User: Which surface of the target does this minibinder cover? The target comes from a Lachnospiraceae DNA primase.

Target sequence: MNLFEKVKALISARTVISDYGVKISKNEMACCPFHNDKHPSMKVTDDHYHCFGCGSHGDVISFVARLKGLSNYDAACEIIREYSLPIETEHSIKDKERKKFLKNKSQESYVTSVKKQFYGWVNEKVHELRDCEELIAETKEYILRTDPGVALNSNRFAYMLQKESTIGYWLHILCMGDDADKRSLFLEEREEVNRIAANIKRAGNEILGSSRKCVG

Starting binder: MRRIRRRLRRFFRHFNYFAYQLFRRNGGRLRRAYRRFRRQFRRSGRDYGRQLRLARNLIRELLRDPSISPADKIVVRAYARDLRALRRRYRRER

Predicted complex (target, then binder):
Amino acid sequence: MNLFEKVKALISARTVISDYGVKISKNEMACCPFHNDKHPSMKVTDDHYHCFGCGSHGDVISFVARLKGLSNYDAACEIIREYSLPIETEHSIKDKERKKFLKNKSQESYVTSVKKQFYGWVNEKVHELRDCEELIAETKEYILRTDPGVALNSNRFAYMLQKESTIGYWLHILCMGDDADKRSLFLEEREEVNRIAANIKRAGNEILGSSRKCVG
Amino acid sequence: MRRIRRRLRRFFRHFNYFAYQLFRRNGGRLRRAYRRFRRQFRRSGRDYGRQLRLARNLIRELLRDPSISPADKIVVRAYARDLRALRRRYRRER
Repeated sequence: MNLFEKVKALISARTVISDYGVKISKNEMACCPFHNDKHPSMKVTDDHYHCFGCGSHGDVISFVARLKGLSNYDAACEIIREYSLPIETEHSIKDKERKKFLKNKSQESYVTSVKKQFYGWVNEKVHELRDCEELIAETKEYILRTDPGVALNSNRFAYMLQKESTIGYWLHILCMGDDADKRSLFLEEREEVNRIAANIKRAGNEILGSSRKCVG
Repeated sequence: MRRIRRRLRRFFRHFNYFAYQLFRRNGGRLRRAYRRFRRQFRRSGRDYGRQLRLARNLIRELLRDPSISPADKIVVRAYARDLRALRRRYRRER
């Protein structure tokens, strides 16, 4: 058995993909991290993943390789290291010298844990912010149908319009930005993301809640 | 102070993205105004006073432009209010 077959025999694609922050539903569907996925379009099993939206597919090794920008070999090595799989690699001899060195790797384990939490947060906020975009679009449609003159002077609607571009900025970073920009957003703005998302939901529900009483 | 600098960086990240999206939606005359703003902003480094003036000048141009939709002008006015508040705070705190 080659290295890749040994790795795949010892670890589930579902487990690894979930650990890298992809929320997988009970029906085995998830939002694809490789394109701007508005609805769950990626099926994840123990053996493979397949995104029906963008066509990305493969095994656990190819998923990590694509996500991290690694070769398949380096992705397999990362999985072996991360899960302590009992598999010898061509780096094994150098790794014995490094094991002395890696007695201090508690810091590396902490960094890896923070990265998994970070990618989980990214995925969660992409979905939440897309929901906010949908609510803003729905509110605009309602305003155009009913009374645009009065609504254009509404502080709640003005807030939603201003924050639409803010949400767009965040989604651009979270979906297409590099890791440095995403990390900066996570460290410096995550509370602001939560606050604005909550305020958007409140403003939109208040405007649309009026429509539910008046529709007749 | 670190707090005011953080608020300024946050404001400009969002304002610069809004200006870019507004340019994409409106083309034409906005292309020249946006390109001038982007070039000058990029050259400003960390000169927040200059950045605040550049944003004020762009906002004035946008509010005077009849081709910009009433909805977009609502957003421009909201940024104008935020900019004035930030400028007052920056002058107090450096």

Advisor: It covers a helical patch running from target Leu152 to His172, plus the nearby acidic residues Glu188 and Glu189. The binder's first helix lies by the glutamates and Tyr169, and its fourth by Leu161 and Gln162. The structures are computed, as is every verdict on whether a substitution helps, harms or preserves binding. The starting binder is our template until a mutant outranks it.

User: What happens with binder Arg10 to His together with Ala71 to Thr?

Advisor: The mutant ranks about the same, so the template stays. The pose shifts, and His10 replaces arginine's salt bridge to target Glu189 with hydrogen bonds to Glu189 and Glu192. Thr71 rests against target Leu161, which alanine only grazes. Gains and losses may cancel.

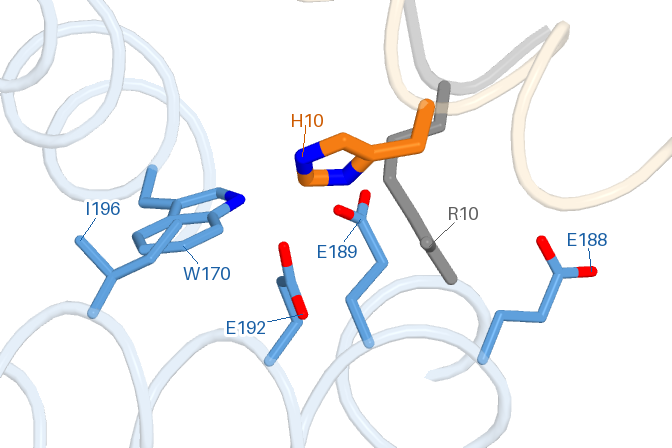
Arg10 to His near target Glu188, Glu189 and Glu192, with the old side chain gray, the new one orange and target residues blue. These views use one predicted model apiece and draw its polar contacts as dashes; the text follows the consensus of the predictions, so the two can differ.

User: And Tyr17 to Met?

Advisor: Predicted affinity is lower. In the template, the tyrosine ring lies across target Gly168, Tyr169 and His172, whereas the mutant has no reliable pose. Glycine leaves the helix surface exposed, and a flat ring probably covers it better than a flexible methionine.

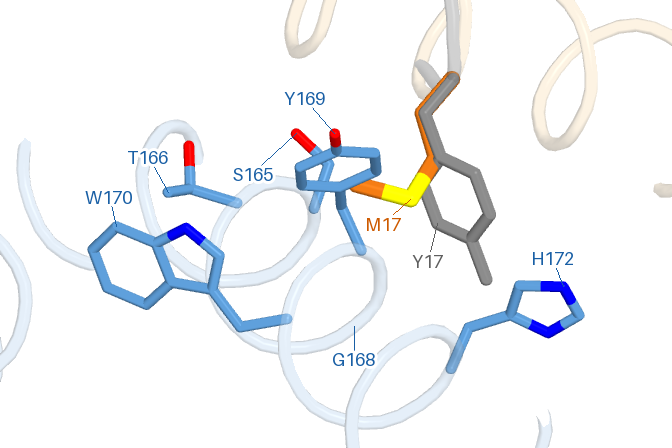
Tyr17 to Met beside target Gly168, Tyr169 and His172.

User: What about Val75 to Asn with Ala78 to Asn?

Advisor: The modelled interaction gets weaker. Val75 sits against target Leu161 and Gln162, and Ala78 against Gln162, but the mutant cannot be placed with confidence. Polar amides may be costly to bury here, though the two effects cannot be separated.

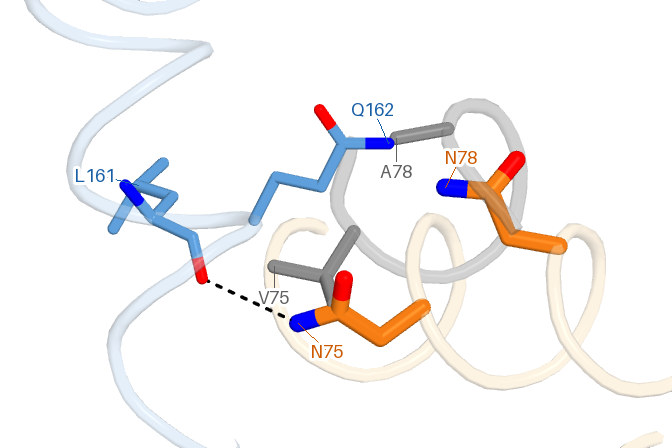
Val75 to Asn and Ala78 to Asn by target Leu161 and Gln162.

User: How does Ile74 to Gln fare?

Advisor: It ranks worse. Isoleucine nestles among target Leu152, Ala158 and Leu161, and with glutamine the pose becomes uncertain. That nonpolar cluster presumably offers an amide little in return for shedding its water.

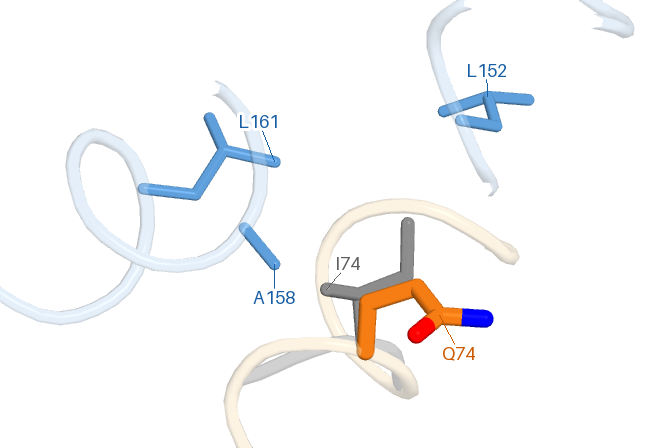
Ile74 to Gln among target Leu152, Ala158 and Leu161.

User: And Ile74 to Gly?

Advisor: Predicted affinity is lower here too, with no dependable pose. Glycine removes the side chain that meets the cluster and may loosen the helix. Both results suggest this position needs hydrophobic bulk.

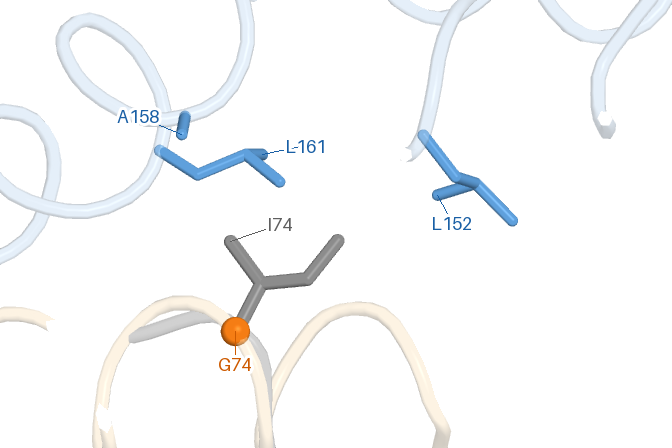
Ile74 to Gly with target Leu152, Ala158 and Leu161.

User: What does Tyr79 to Trp do?

Advisor: The modelled interaction gets much stronger, and this mutant becomes the template. Tyrosine's hydrogen bond to target Ser165 gives way to tryptophan lying against Gln162. On the binder's first helix, Arg10 gains packing and a salt bridge with target Glu192, while Tyr17 trades contact with His172 for Ser165. The broader ring may seat the whole binder more favorably.

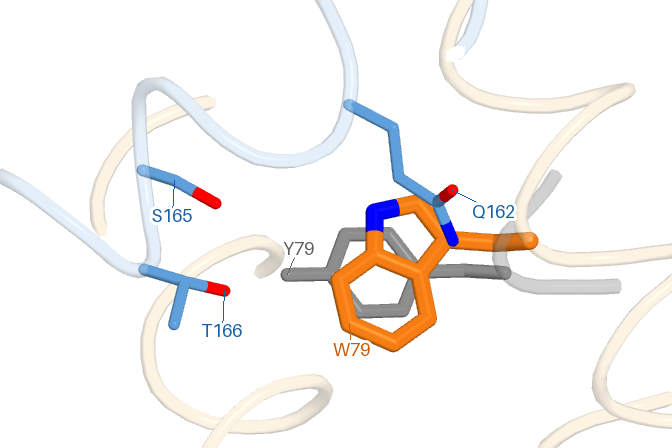
Tyr79 to Trp near target Gln162, Ser165 and Thr166.

User: What about Arg13 to Gln with Asp82 to Leu?

Advisor: This mutant ranks far worse, so the Trp79 template stays. Arg13 leans on target Tyr169 and forms salt bridges with Glu188 and Glu189, while Asp82 hydrogen-bonds to Gln162. The mutant lacks both charges and has no trustworthy pose. Either loss could be responsible.

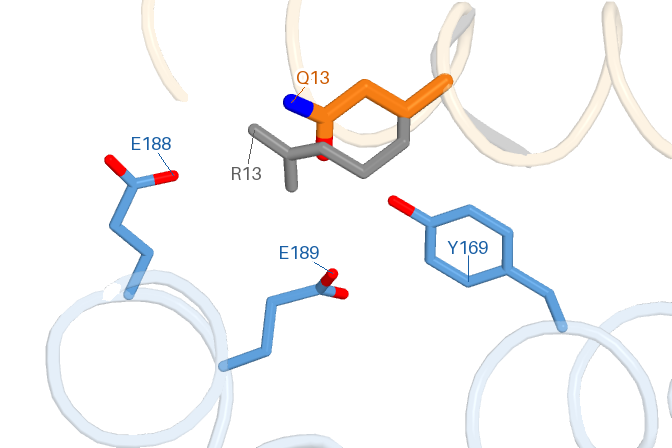
Arg13 to Gln beside target Tyr169, Glu188 and Glu189.

User: And Ala71 to Glu?

Advisor: Predicted affinity is essentially unchanged, and the template keeps alanine. The pose moves, but glutamate merely brushes target Leu161, as alanine does, along with Lys140. No salt bridge appears, and the position seems peripheral.

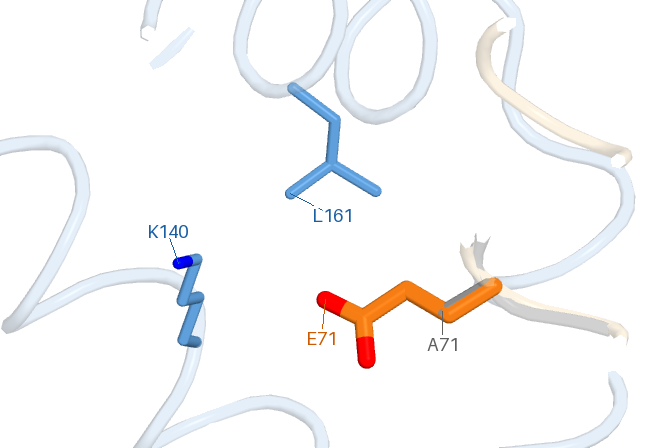
Ala71 to Glu near target Lys140 and Leu161.

User: How about Tyr17 to Trp plus Asp82 to Glu?

Advisor: Predicted affinity is higher, and both substitutions enter the template. Trp17 keeps tyrosine's contacts with target Ser165 and Tyr169 but loses Gly168. Glu82 preserves the hydrogen bond to Gln162 and adds a salt bridge to Lys163, plausibly through its longer reach. Since they come together, neither substitution can take the credit alone.

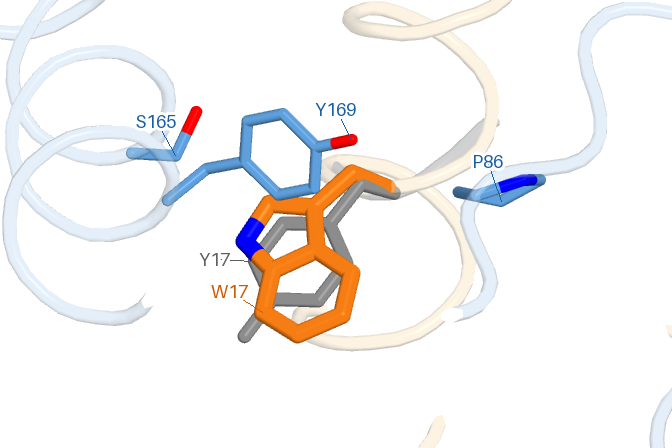
Tyr17 to Trp beside target Ser165 and Tyr169.

User: What comes of Val75 to Trp?

Advisor: The modelled interaction gets much weaker. Valine fits against target Leu161 and Gln162, while tryptophan leaves the placement unresolved. There is probably too little room between the helices for so large a ring.

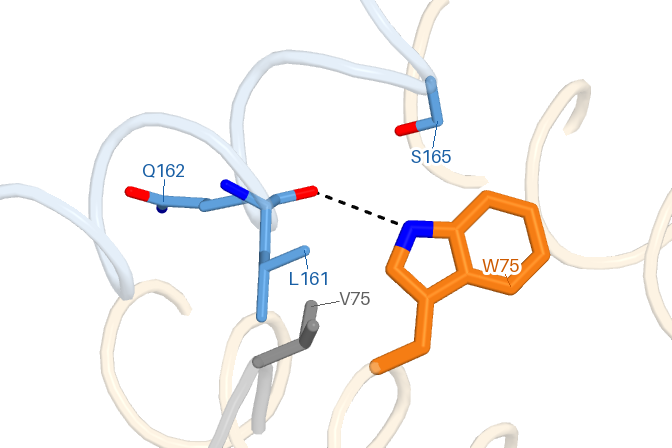
Val75 to Trp by target Leu161, Gln162 and Ser165.

User: And Arg6 to Lys with His14 to Asp?

Advisor: The pair ranks far worse and yields no convincing pose. Arg6 has no lasting contact with the target, whereas His14 touches Thr166, Tyr169 and Trp170 and hydrogen-bonds to Glu189. Aspartate is the likelier cause, since it removes the ring and puts negative charge near a glutamate, but this mutant doesn't isolate it.

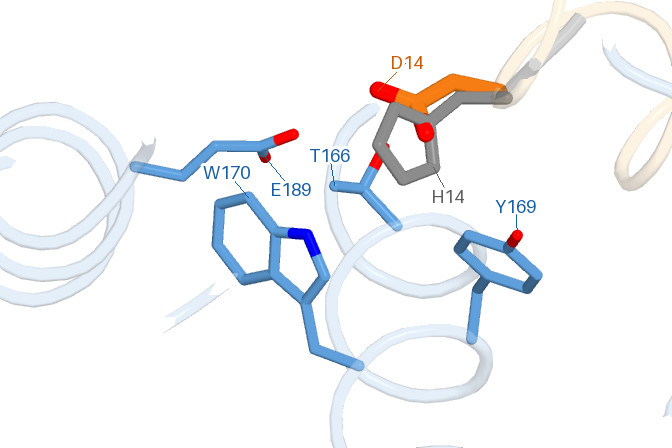
His14 to Asp among target Thr166, Tyr169, Trp170 and Glu189.

User: What about Arg6 to Asn alone?

Advisor: The ranking holds roughly level, so the template keeps arginine. Neither side chain engages the target consistently. The charge here appears dispensable, which supports suspecting Asp14 in the previous mutant.

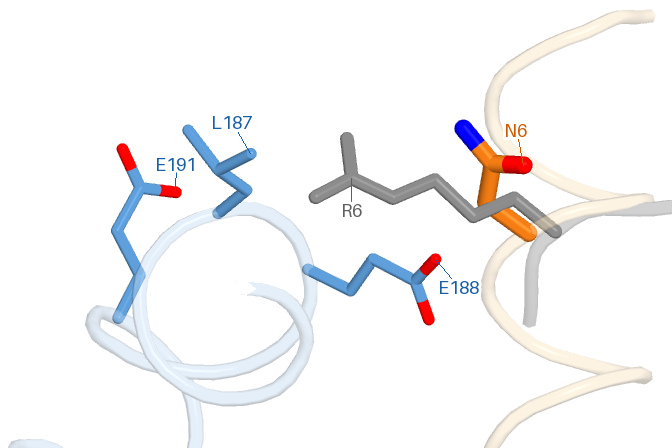
Arg6 to Asn near target Leu187, Glu188 and Glu191.

User: How does Glu82 to Met do?

Advisor: Predicted affinity is much lower, and the pose is no longer reliable. Methionine has similar length but lacks the carboxylate that pairs with target Gln162 and Lys163. Reach alone seems insufficient.

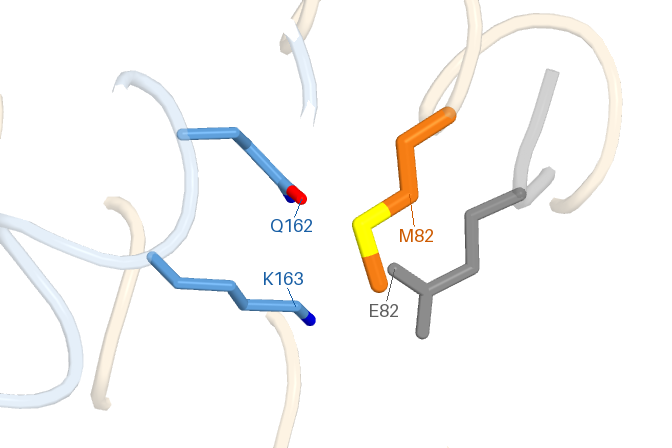
Glu82 to Met beside target Gln162 and Lys163.

User: And His14 to Pro?

Advisor: It ranks far worse. Proline still touches target Thr166 but gives up Tyr169, Trp170 and the hydrogen bond to Glu189. Binder Arg13 loses its salt bridges too, although Arg10 gains one with Glu189 and Trp17 moves from Ser165 toward Gly168 and His172. Besides removing histidine's ring, proline may distort the helix, as it cannot donate a backbone hydrogen bond.

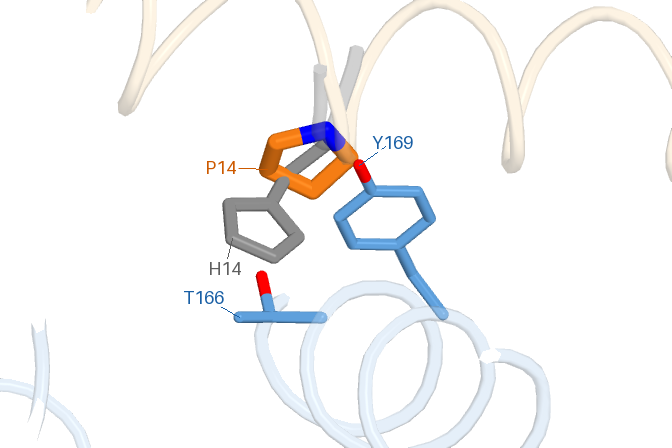
His14 to Pro by target Thr166 and Tyr169.

User: What about Glu82 to Tyr?

Advisor: The modelled interaction weakens sharply, leaving no credible pose. Tyrosine can hydrogen-bond, but it cannot replace the salt bridge to target Lys163. Together with methionine, this suggests the site favors an acid.

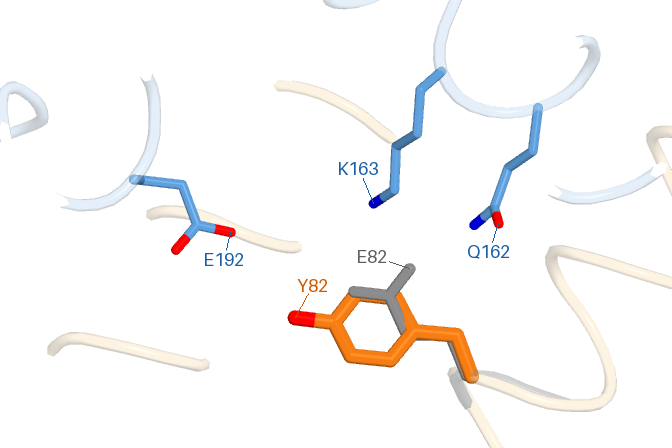
Glu82 to Tyr near target Gln162, Lys163 and Glu192.

User: And Tyr20 to Ala?

Advisor: This mutant ranks better and becomes the template. Neither residue makes a steady contact with the target, but binder Trp17, a helical turn away, now reaches target His172. Removing the neighboring ring may let tryptophan settle, though the contacts don't establish the cause.

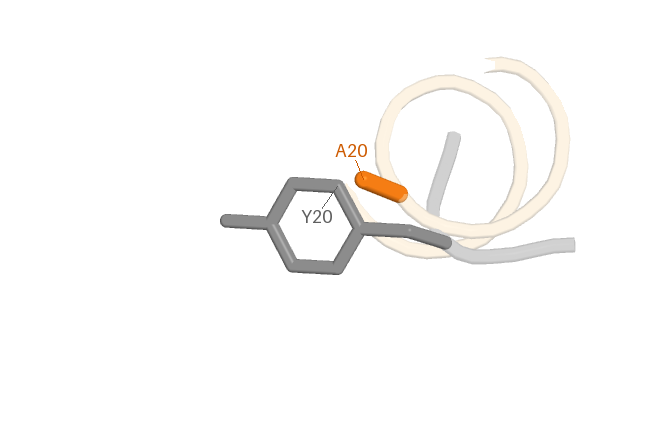
Tyr20 to Ala, with no target residue close enough to be drawn.

User: What does Phe18 to Tyr do?

Advisor: Predicted affinity is about the same, so phenylalanine stays. Both rings rest on target Ser165, and the added hydroxyl finds no partner on the target. Binder Val75 picks up contact with Gln162, without evident benefit.

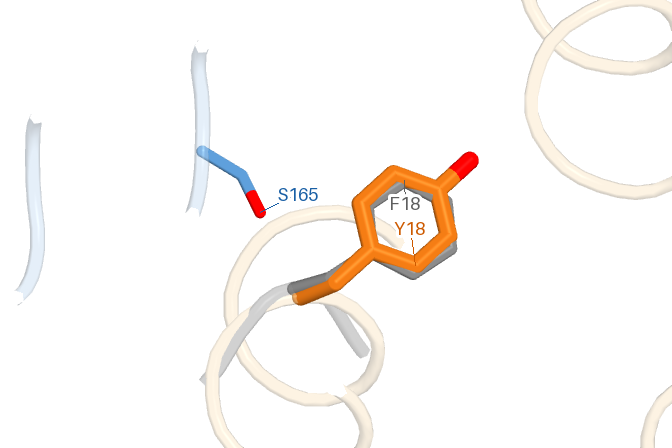
Phe18 to Tyr beside target Ser165.

User: Which design comes out best overall?

Advisor: The template carrying Tyr17 to Trp, Tyr20 to Ala, Tyr79 to Trp and Asp82 to Glu. It ranks far better than the start and has a confidently predicted interface, in which Trp17 also hydrogen-bonds to the backbone of target Ser165.

Final binder: MRRIRRRLRRFFRHFNWFAAQLFRRNGGRLRRAYRRFRRQFRRSGRDYGRQLRLARNLIRELLRDPSISPADKIVVRAWARELRALRRRYRRER

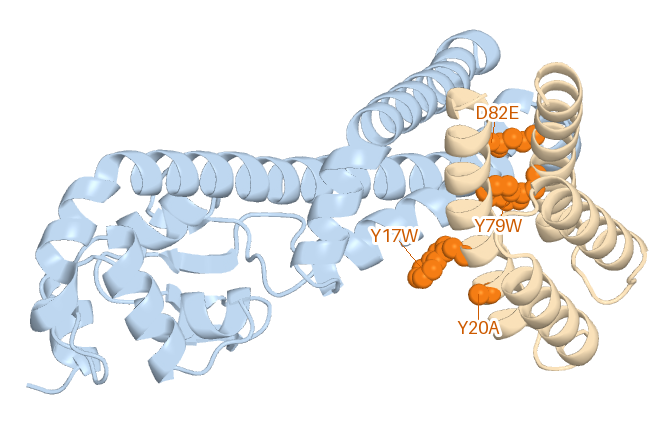
The final complex, with the target pale blue, the binder pale orange and side chains that differ from the start as orange spheres.

User: So what does this target want from a binder?

Advisor: On the binder's first helix, the predictions favor a broad aromatic at 17 over target Gly168, Tyr169 and His172, and histidine at 14 by Trp170 and Glu189. Arginines at 10 and 13 complement the target's glutamates, though neither is tested alone. Position 18 accepts phenylalanine or tyrosine, and alanine beats tyrosine at 20.

On the fourth helix, they favor hydrophobic bulk at 74 against target Leu152 and Ala158, tryptophan at 79 against Gln162, and an acid at 82 that reaches Lys163. Compact nonpolar residues appear to suit 75 and 78, while 71, like 6 on the first helix, looks tolerant.

The predictions argue against proline and probably aspartate at 14, methionine at 17, glutamine or glycine at 74, tryptophan at 75, paired asparagines at 75 and 78, and uncharged replacements at 82.